Interviewer: The target is a DUF6323 family protein from Oscillospiraceae.

Target sequence: MEIQRTDLFRQAETVRTLEECNSRTAAFGLTLTEEEMAALAEGRERALADTGRVEFGNGILPALIDTLCDSPYLQQSDWAETLLAAQEIFYRWKGEAGDLVPDRALLAFLRRGFDGARGAMAYLEGFSLGELRERMEDETWNPEK

Starting minibinder sequence: SEEFLEYFIEFKEKLKEKLEERGSRFLSKKEVIEIYAKVRGEDLSKEEVEKEIDIVIFPASFIIP

Computed backbone of the complex, before any changes:
Amino acid sequence: MEIQRTDLFRQAETVRTLEECNSRTAAFGLTLTEEEMAALAEGRERALADTGRVEFGNGILPALIDTLCDSPYLQQSDWAETLLAAQEIFYRWKGEAGDLVPDRALLAFLRRGFDGARGAMAYLEGFSLGELRERMEDETWNPEK
Amino acid sequence: SEEFLEYFIEFKEKLKEKLEERGSRFLSKKEVIEIYAKVRGEDLSKEEVEKEIDIVIFPASFIIP
Repeated sequence: MEIQRTDLFRQAETVRTLEECNSRTAAFGLTLTEEEMAALAEGRERALADTGRVEFGNGILPALIDTLCDSPYLQQSDWAETLLAAQEIFYRWKGEAGDLVPDRALLAFLRRGFDGARGAMAYLEGFSLGELRERMEDETWNPEK
Repeated sequence: SEEFLEYFIEFKEKLKEKLEERGSRFLSKKEVIEIYAKVRGEDLSKEEVEKEIDIVIFPASFIIP
């Protein structure tokens, strides 16, 4: 497990992007510390190394943040932990879905599952995308793809 | 100004087009290699493309928004 110079550069750019996200999420009472941003950037690079996929631009983290930040089931004390878990779940689901599902549909599905679990991200961690989709196809859960 | 720059610009444009078509910020590494191979045409074997791709993936992945 070696971190290449390009991974370190991307990690720094991810942190810069997350600093910009703080200016938007502060309106919801949600901010990340530098340590938390570094943890998210490191998690992104590790997930990419495991996926066999190339992620372009600023990646999915800003979209995850924007997708989750207005949920009624979030508070400051849970924000970074929720994002770390959501990031890991998203990359796993992206691997499972392959090229069949656009990112916006996966993000919407993640938010719907998060709110449906009332913010219990650990519940979502226990399921594959297919398993969770089956549960969400009952009358209370039917996310668009 | 150089031939590599022309190849890289075409590669970047094809990647952007594919990402927009897919609605995604991700492509499989296989897809990225296939796109680059098309840009290089018959100049490089598949193995040569796969070796070269590690050099070009980072600038392409970083620059595309």

Designer: Every structure here is computed, and every effect comes from comparing predicted interfaces, with nothing measured.

Interviewer: The binder's Leu15, in its first helix, rests against target Phe56. What happens to predicted affinity with arginine in place of Leu15?

Designer: It falls sharply, and the variant has no reliable placement on the target. A charged side chain probably suits this oily contact with an aromatic ring poorly. The starting design remains the incumbent, the one each variant is built on.

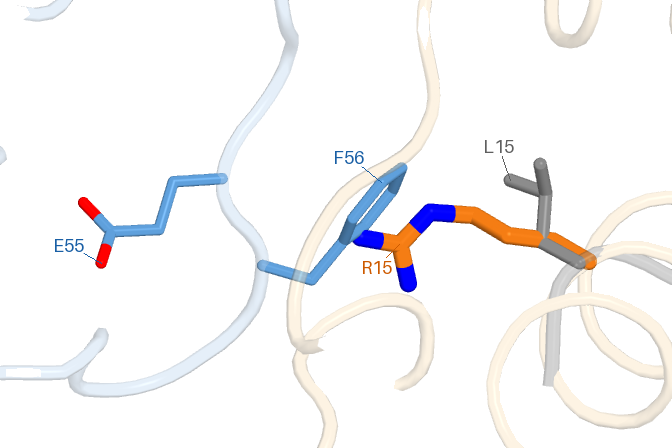
Arginine (orange) in place of binder Leu15 (gray), overlaid on the earlier pose, with target Glu55 and Phe56 (blue). In every panel, a dashed line is a polar contact in that particular model; the text goes by what most predictions agree on, which may be fewer bonds.

Interviewer: Take asparagine in place of Glu31 and tyrosine in place of Ser61. Binder Glu31 has no consistent target contact, while Ser61 hydrogen-bonds to target Arg10, touches Phe56 and pairs backbones with Gly57. Does this variant outperform the incumbent?

Designer: No, it is predicted to underperform. Asn31 still has no steady partner, Tyr61 only grazes target Phe56, and binder Phe58 and Phe62 lose target Arg10 and Glu13, respectively. Tyrosine may be too bulky here, though the two changes cannot be separated.

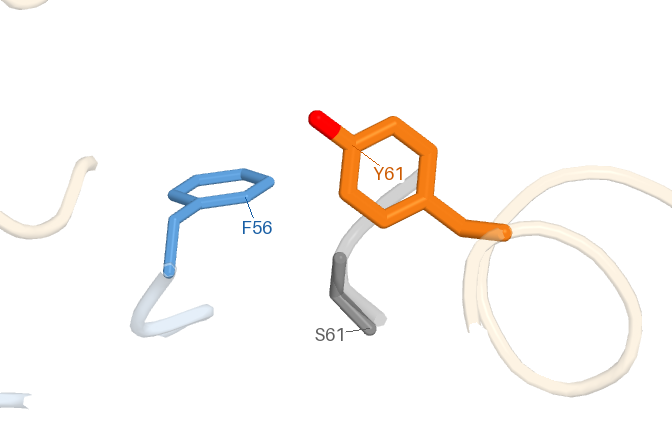
Tyrosine in place of binder Ser61 beside target Phe56, with the old binder overlaid on the new pose.

Interviewer: Binder Ser24 hydrogen-bonds to target Lys94 and Asp103, and binder Val32 meets target Val54. Would glutamine in place of Ser24 plus tryptophan in place of Val32 give me a better binder?

Designer: No, a far worse one by prediction, with no dependable bound arrangement. Tryptophan could crowd a close fit, or glutamine could overreach the serine's partners.

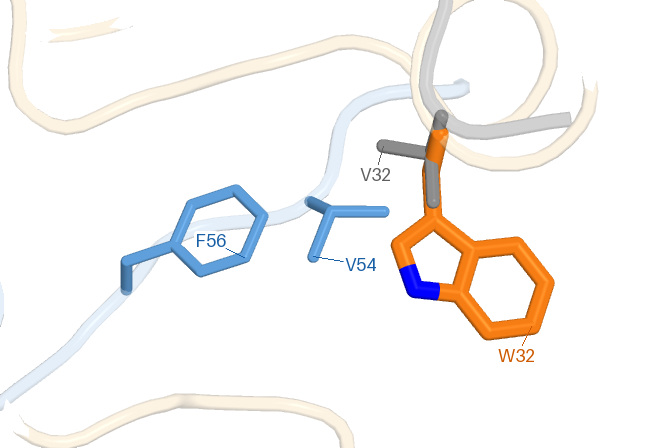
Tryptophan in place of binder Val32, overlaid on the earlier pose, with target Val54 and Phe56.

Interviewer: Ala60, in the binder's third helix, just brushes target Phe56. What is your verdict on proline in place of Ala60: help, hindrance or neither?

Designer: A predicted hindrance. Pro60 reaches target Phe9, but binder Ile57 leaves target Val54, and binder Ser61 loses target Phe56 and its backbone bond to Gly57. Proline lacks the amide hydrogen that helices rely on, so it may distort this stretch.

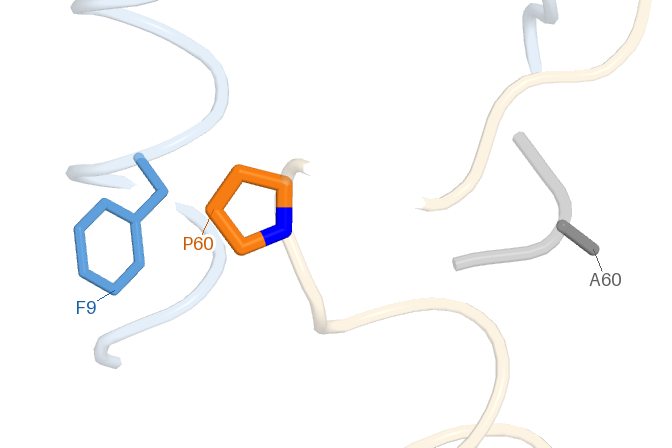
Proline in place of binder Ala60 beside target Phe9, with the old binder overlaid on the new pose.

Interviewer: Leu27, on the binder's strand, pairs backbones with target Val54 and lies against Phe56. Is arginine in place of Leu27 an upgrade or a downgrade?

Designer: A steep downgrade in modelled binding, and no convincing complex emerges. Arginine could make the same backbone bond, so the likelier trouble is its charge beside target Phe56.

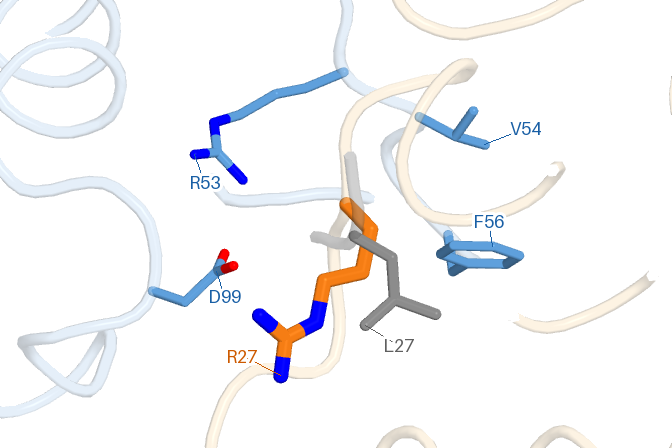
Arginine in place of binder Leu27, overlaid on the earlier pose, with target Arg53, Val54, Phe56 and Asp99.

Interviewer: Binder Phe26 nestles among target Glu55, Ile60, Phe90, Tyr91, Lys94 and Asp103. Does proline in place of Phe26 impair binding?

Designer: Yes, predicted binding is severely impaired, and the binder's position becomes uncertain. The ring is gone, and proline may also bend the strand whose neighbouring residues pair with the target's backbone. This variant alone cannot tell those explanations apart.

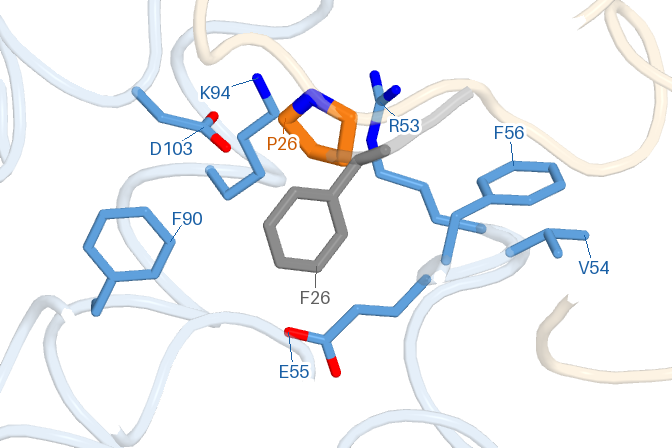
Proline in place of binder Phe26, overlaid on the earlier pose, with target residues including Glu55, Phe90 and Lys94.

Interviewer: Ile64, in the binder's tail, touches target Phe56 and bonds to the backbone of Gly57. How does predicted affinity respond to valine in place of Ile64?

Designer: It rises, and this variant becomes the incumbent. Val64 only skims target Gly57, while binder Ile63 takes over the backbone bond. Binder Ile63 and Pro65 now meet target Phe56, though binder Ser61 leaves it. The smaller side chain seems to let the tail settle differently.

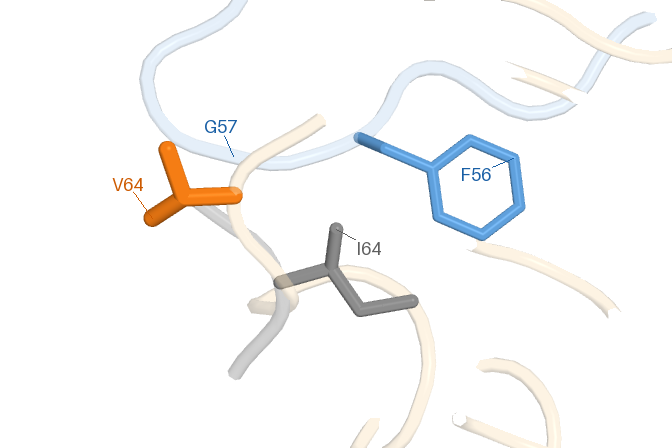
Valine in place of binder Ile64, with target Phe56 and Gly57.

Interviewer: With binder Ile63 now holding target Phe56 and Gly57, does arginine in place of Ile63 outperform the incumbent?

Designer: No, it is predicted to underperform by a wide margin. Arg63 forms a salt bridge with target Glu13, but binder Ile57 and Phe58 lose target Val54 and Phe9, and binder Ser61 loses its backbone bond to target Gly57. The charge pair apparently cannot repay the lost packing and backbone pairing.

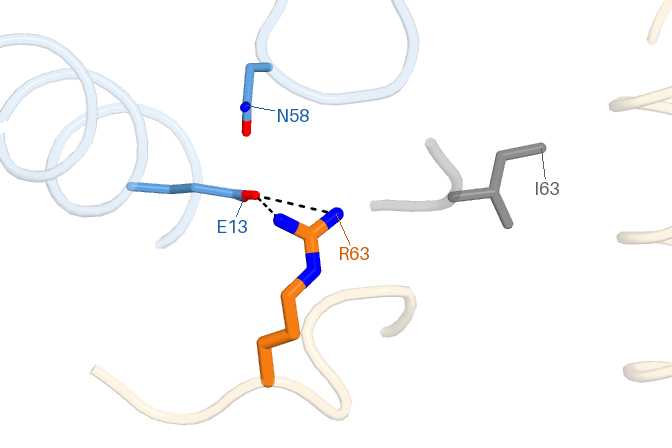
Arginine in place of binder Ile63 near target Glu13 and Asn58, with the old binder overlaid on the new pose.

Interviewer: Binder Ser28 lightly touches target Gly52 and Arg53, and binder Ile57 sits against target Val54. Would asparagine in place of Ser28 with leucine in place of Ile57 make a better binder?

Designer: No, the prediction is a much worse one. The binder docks differently, with Asn28 grazing target Gly57 and Leu57 against target Phe56. Neither change can be singled out as the cause.

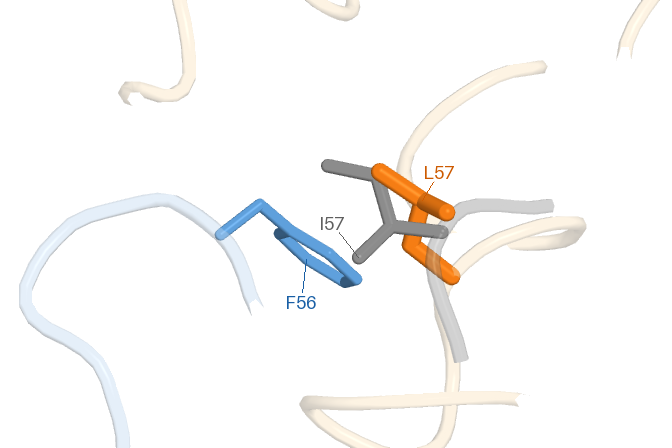
Leucine in place of binder Ile57 beside target Phe56, with the old binder overlaid on the new pose.

Interviewer: Binder Arg22 makes glancing contact with target Asp99 and Pro102, and binder Val32 rests on target Val54. Do valine in place of Arg22 and isoleucine in place of Val32 help, hinder or do neither?

Designer: Together they hinder predicted binding. The binder shifts, putting Val22 against target Arg10 and Ile32 against target Phe56. Lost charge or added bulk might unsettle the original fit, but the contacts don't say which.

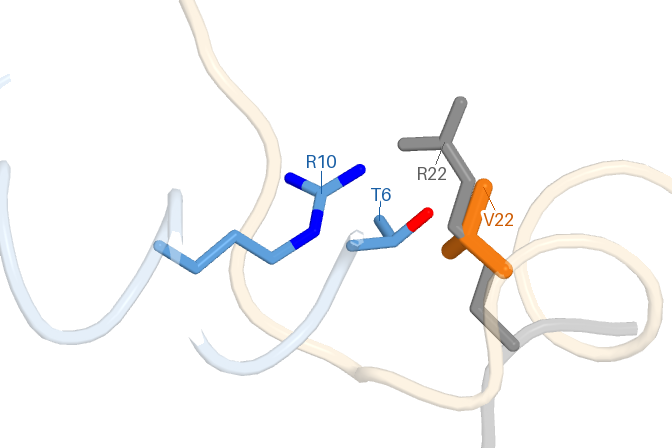
Valine in place of binder Arg22 near target Thr6 and Arg10, with the old binder overlaid on the new pose.

Interviewer: Back to binder Ser28, at the fringe of target Gly52 and Arg53. Is arginine in place of Ser28 an upgrade or a downgrade?

Designer: A predicted upgrade, and it joins Val64 in the incumbent. Arg28 forms a salt bridge with target Asp99, hydrogen-bonds to the backbone of Thr51 and lies along Arg53 despite their like charges. Binder Arg22 and Lys29 gain contacts with target Leu100 and Val54. Arginine's long reach probably outweighs the losses, which include binder Ser24's hydrogen bonds.

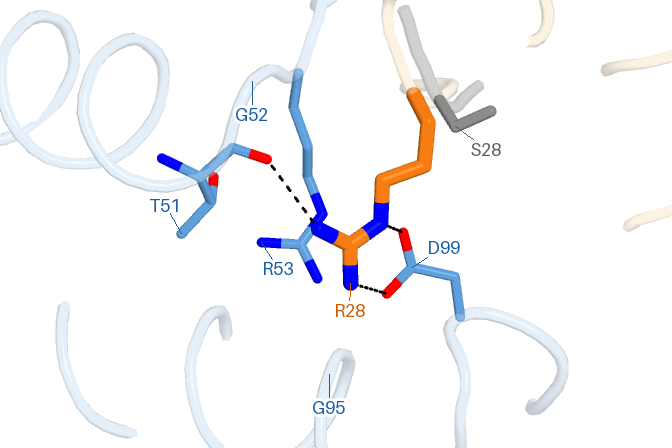
Arginine in place of binder Ser28, with target residues including Thr51, Arg53 and Asp99.

Interviewer: Binder Arg25 bonds to the backbones of target Phe56 and Gly59, rests on Gly59 and Ile60, and holds Asp103 by a backbone hydrogen bond and a salt bridge. What does asparagine in place of Arg25 do to predicted affinity?

Designer: It falls. Asn25 keeps the backbone bonds but loses the packing and trades the salt bridge for a hydrogen bond, while binder Arg28 comes off target Arg53. Arginine's length and charge both seem useful here.

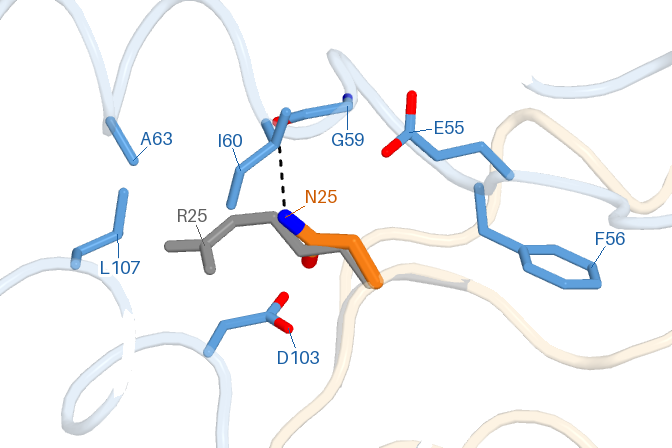
Asparagine in place of binder Arg25, with target residues including Phe56, Gly59, Ile60 and Asp103.

Interviewer: Binder Ser61 now bonds through its backbone to target Arg10 and Gly57. Does lysine in place of Ser61 beat the incumbent?

Designer: No, it is predicted to underperform. Lys61 keeps the bond to target Gly57 and reaches Val54, but brings positive charge near Arg10. Binder Ile63 and Pro65 also lose their hold on the target. As with tyrosine, a larger side chain may fit poorly, here with repulsion added.

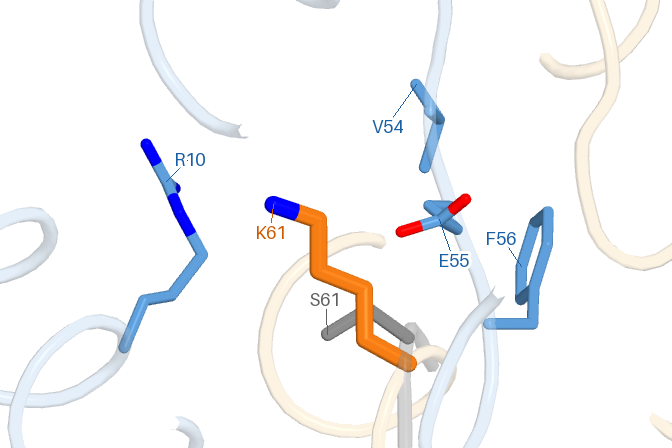
Lysine in place of binder Ser61, with target Arg10, Val54, Glu55 and Phe56.

Interviewer: Leu19, in the binder's first helix, leans on target Phe56. Does proline in place of Leu19 impair binding?

Designer: Yes, modelled binding suffers greatly, with no trustworthy docking. Proline probably kinks the helix as well as removing leucine's hydrophobic contact.

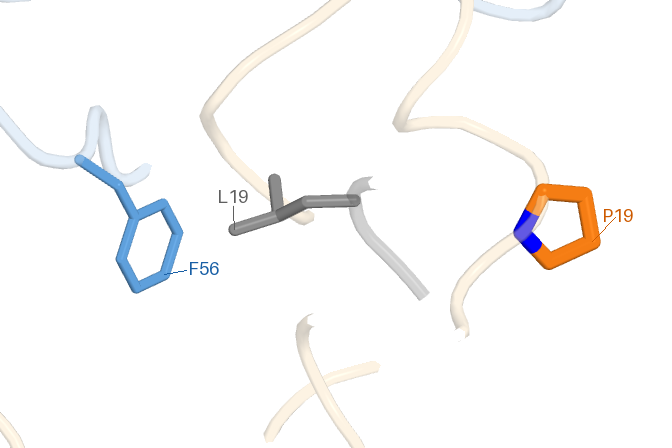
Proline in place of binder Leu19, overlaid on the earlier pose, with target Phe56.

Interviewer: Binder Phe26 currently touches target Arg53, Glu55, Phe90, Tyr91 and Lys94. Would tryptophan in place of Phe26 give me a better binder?

Designer: No, a roughly equivalent one by prediction, so the incumbent stays. Trp26 gains target Leu48 and a hydrogen bond to Asp99 but gives up Phe90. Binder Ser24 regains target Lys94, while binder Arg22 and Arg28 lose target Leu100 and Thr51. Gains and losses appear to cancel.

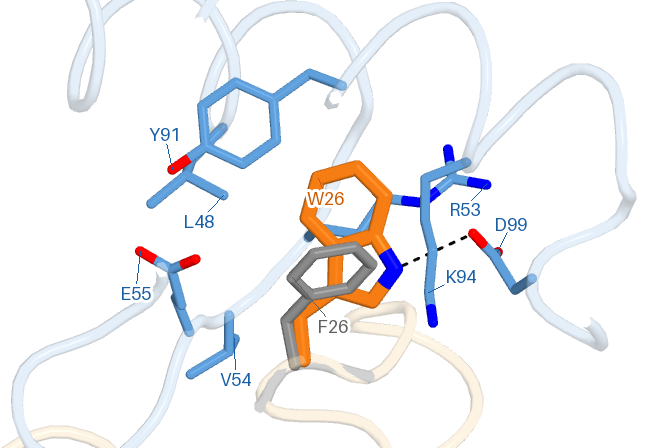
Tryptophan in place of binder Phe26, with target residues including Leu48, Arg53, Tyr91 and Asp99.

Interviewer: Binder Phe26 has those same partners, and binder Lys29 pairs backbones with target Gly52 and touches Val54. What is your verdict on serine in place of Phe26 with arginine in place of Lys29?

Designer: A help to predicted binding, and both enter the incumbent. Ser26 hydrogen-bonds to target Arg53 and touches Tyr91, while Arg29 keeps the bond to target Gly52. Binder Ser24 regains target Lys94, and binder Arg28 settles against target Asp99, leaving Thr51 and Arg53. Neither change earns the credit alone, but the ring looks dispensable, which suggests that proline's trouble at position 26 lies in the backbone.

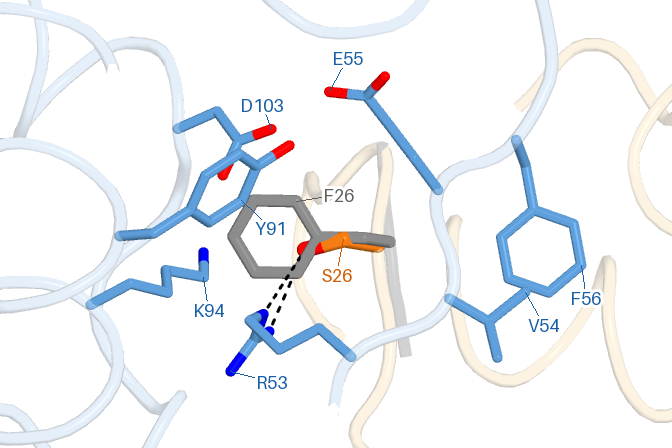
Serine in place of binder Phe26, with target residues including Arg53, Tyr91 and Lys94.

Interviewer: Binder Arg28 lies against target Asp99, and binder Ile57 against target Val54. Is glutamine in place of Arg28 with leucine in place of Ile57 an upgrade or a downgrade?

Designer: A predicted downgrade. Leu57 still meets target Val54, but Gln28 only brushes target Asp99 and Thr51 through Arg53. Binder Ser26 and Pro65 lose target Tyr91 and Phe56, although binder Arg22 gains a salt bridge to target Asp99. Losing Arg28 may matter, but leucine appears in both weaker pairings and could share the blame.

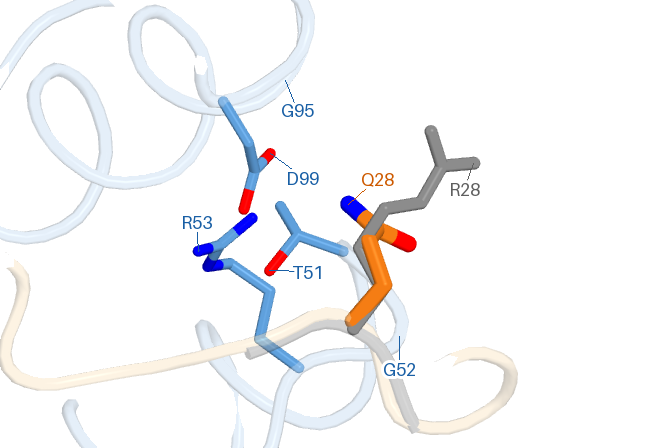
Glutamine in place of binder Arg28, with target residues including Thr51, Arg53 and Asp99.

Interviewer: Binder Leu27 still pairs with target Val54 and rests on Phe56. Does glutamine in place of Leu27 impair binding?

Designer: Yes, predicted binding drops heavily, and no credible placement remains. Since neutral glutamine and charged arginine both fare badly, the position probably needs a hydrophobic side chain.

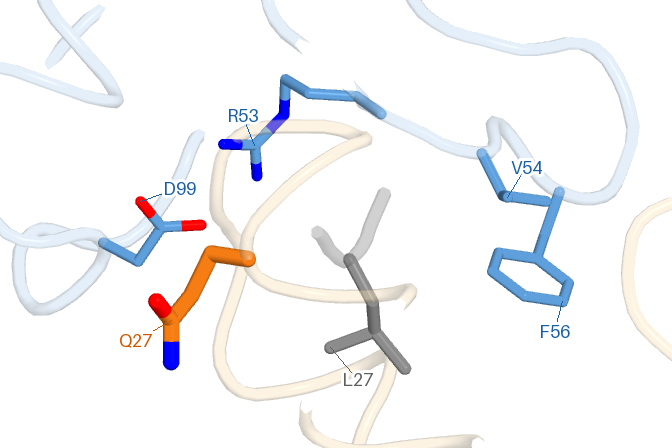
Glutamine in place of binder Leu27, overlaid on the earlier pose, with target Arg53, Val54, Phe56 and Asp99.

Interviewer: Which design comes out best overall?

Designer: The one with serine in place of Phe26, arginine in place of Ser28, arginine in place of Lys29 and valine in place of Ile64. It is predicted to bind far better than the start, with a confidently modelled interface.

Final sequence: SEEFLEYFIEFKEKLKEKLEERGSRSLRRKEVIEIYAKVRGEDLSKEEVEKEIDIVIFPASFIVP

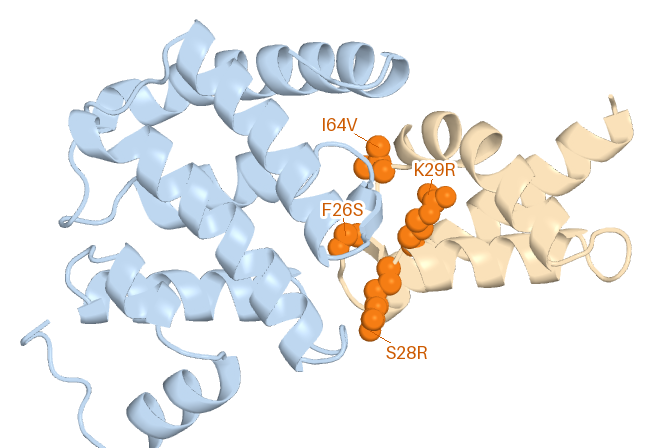
The final complex, with the target pale blue, the binder pale orange and side chains that differ from the start as orange spheres.

Interviewer: So what does this target want from a binder?

Designer: The predictions favor hydrophobic cover for target Phe56, supplied by binder Leu15, Leu19, Leu27 and the tail's Pro65, and for target Val54, supplied by binder Val32 and Ile57. Binder Phe58 and Phe62 add aromatic packing around target Phe9. Backbone pairing aligns it all, with binder positions 23, 25, 27 and 29 meeting target Asp103, Phe56, Val54 and Gly52, and binder positions 61 and 63 meeting target Gly57.

They also favor long, positive side chains at binder positions 25 and 28, near target Asp103 and Asp99. Toward the binder's tail they prefer a small serine at 61, isoleucine over arginine at 63, and valine at 64. Position 26 is more forgiving, accepting a large aromatic or, alongside Arg29, a serine.

They disfavor polar or charged replacements for the leucines around target Phe56, proline at binder positions 19, 26 and 60, and a new salt bridge gained at the expense of packing and backbone pairing.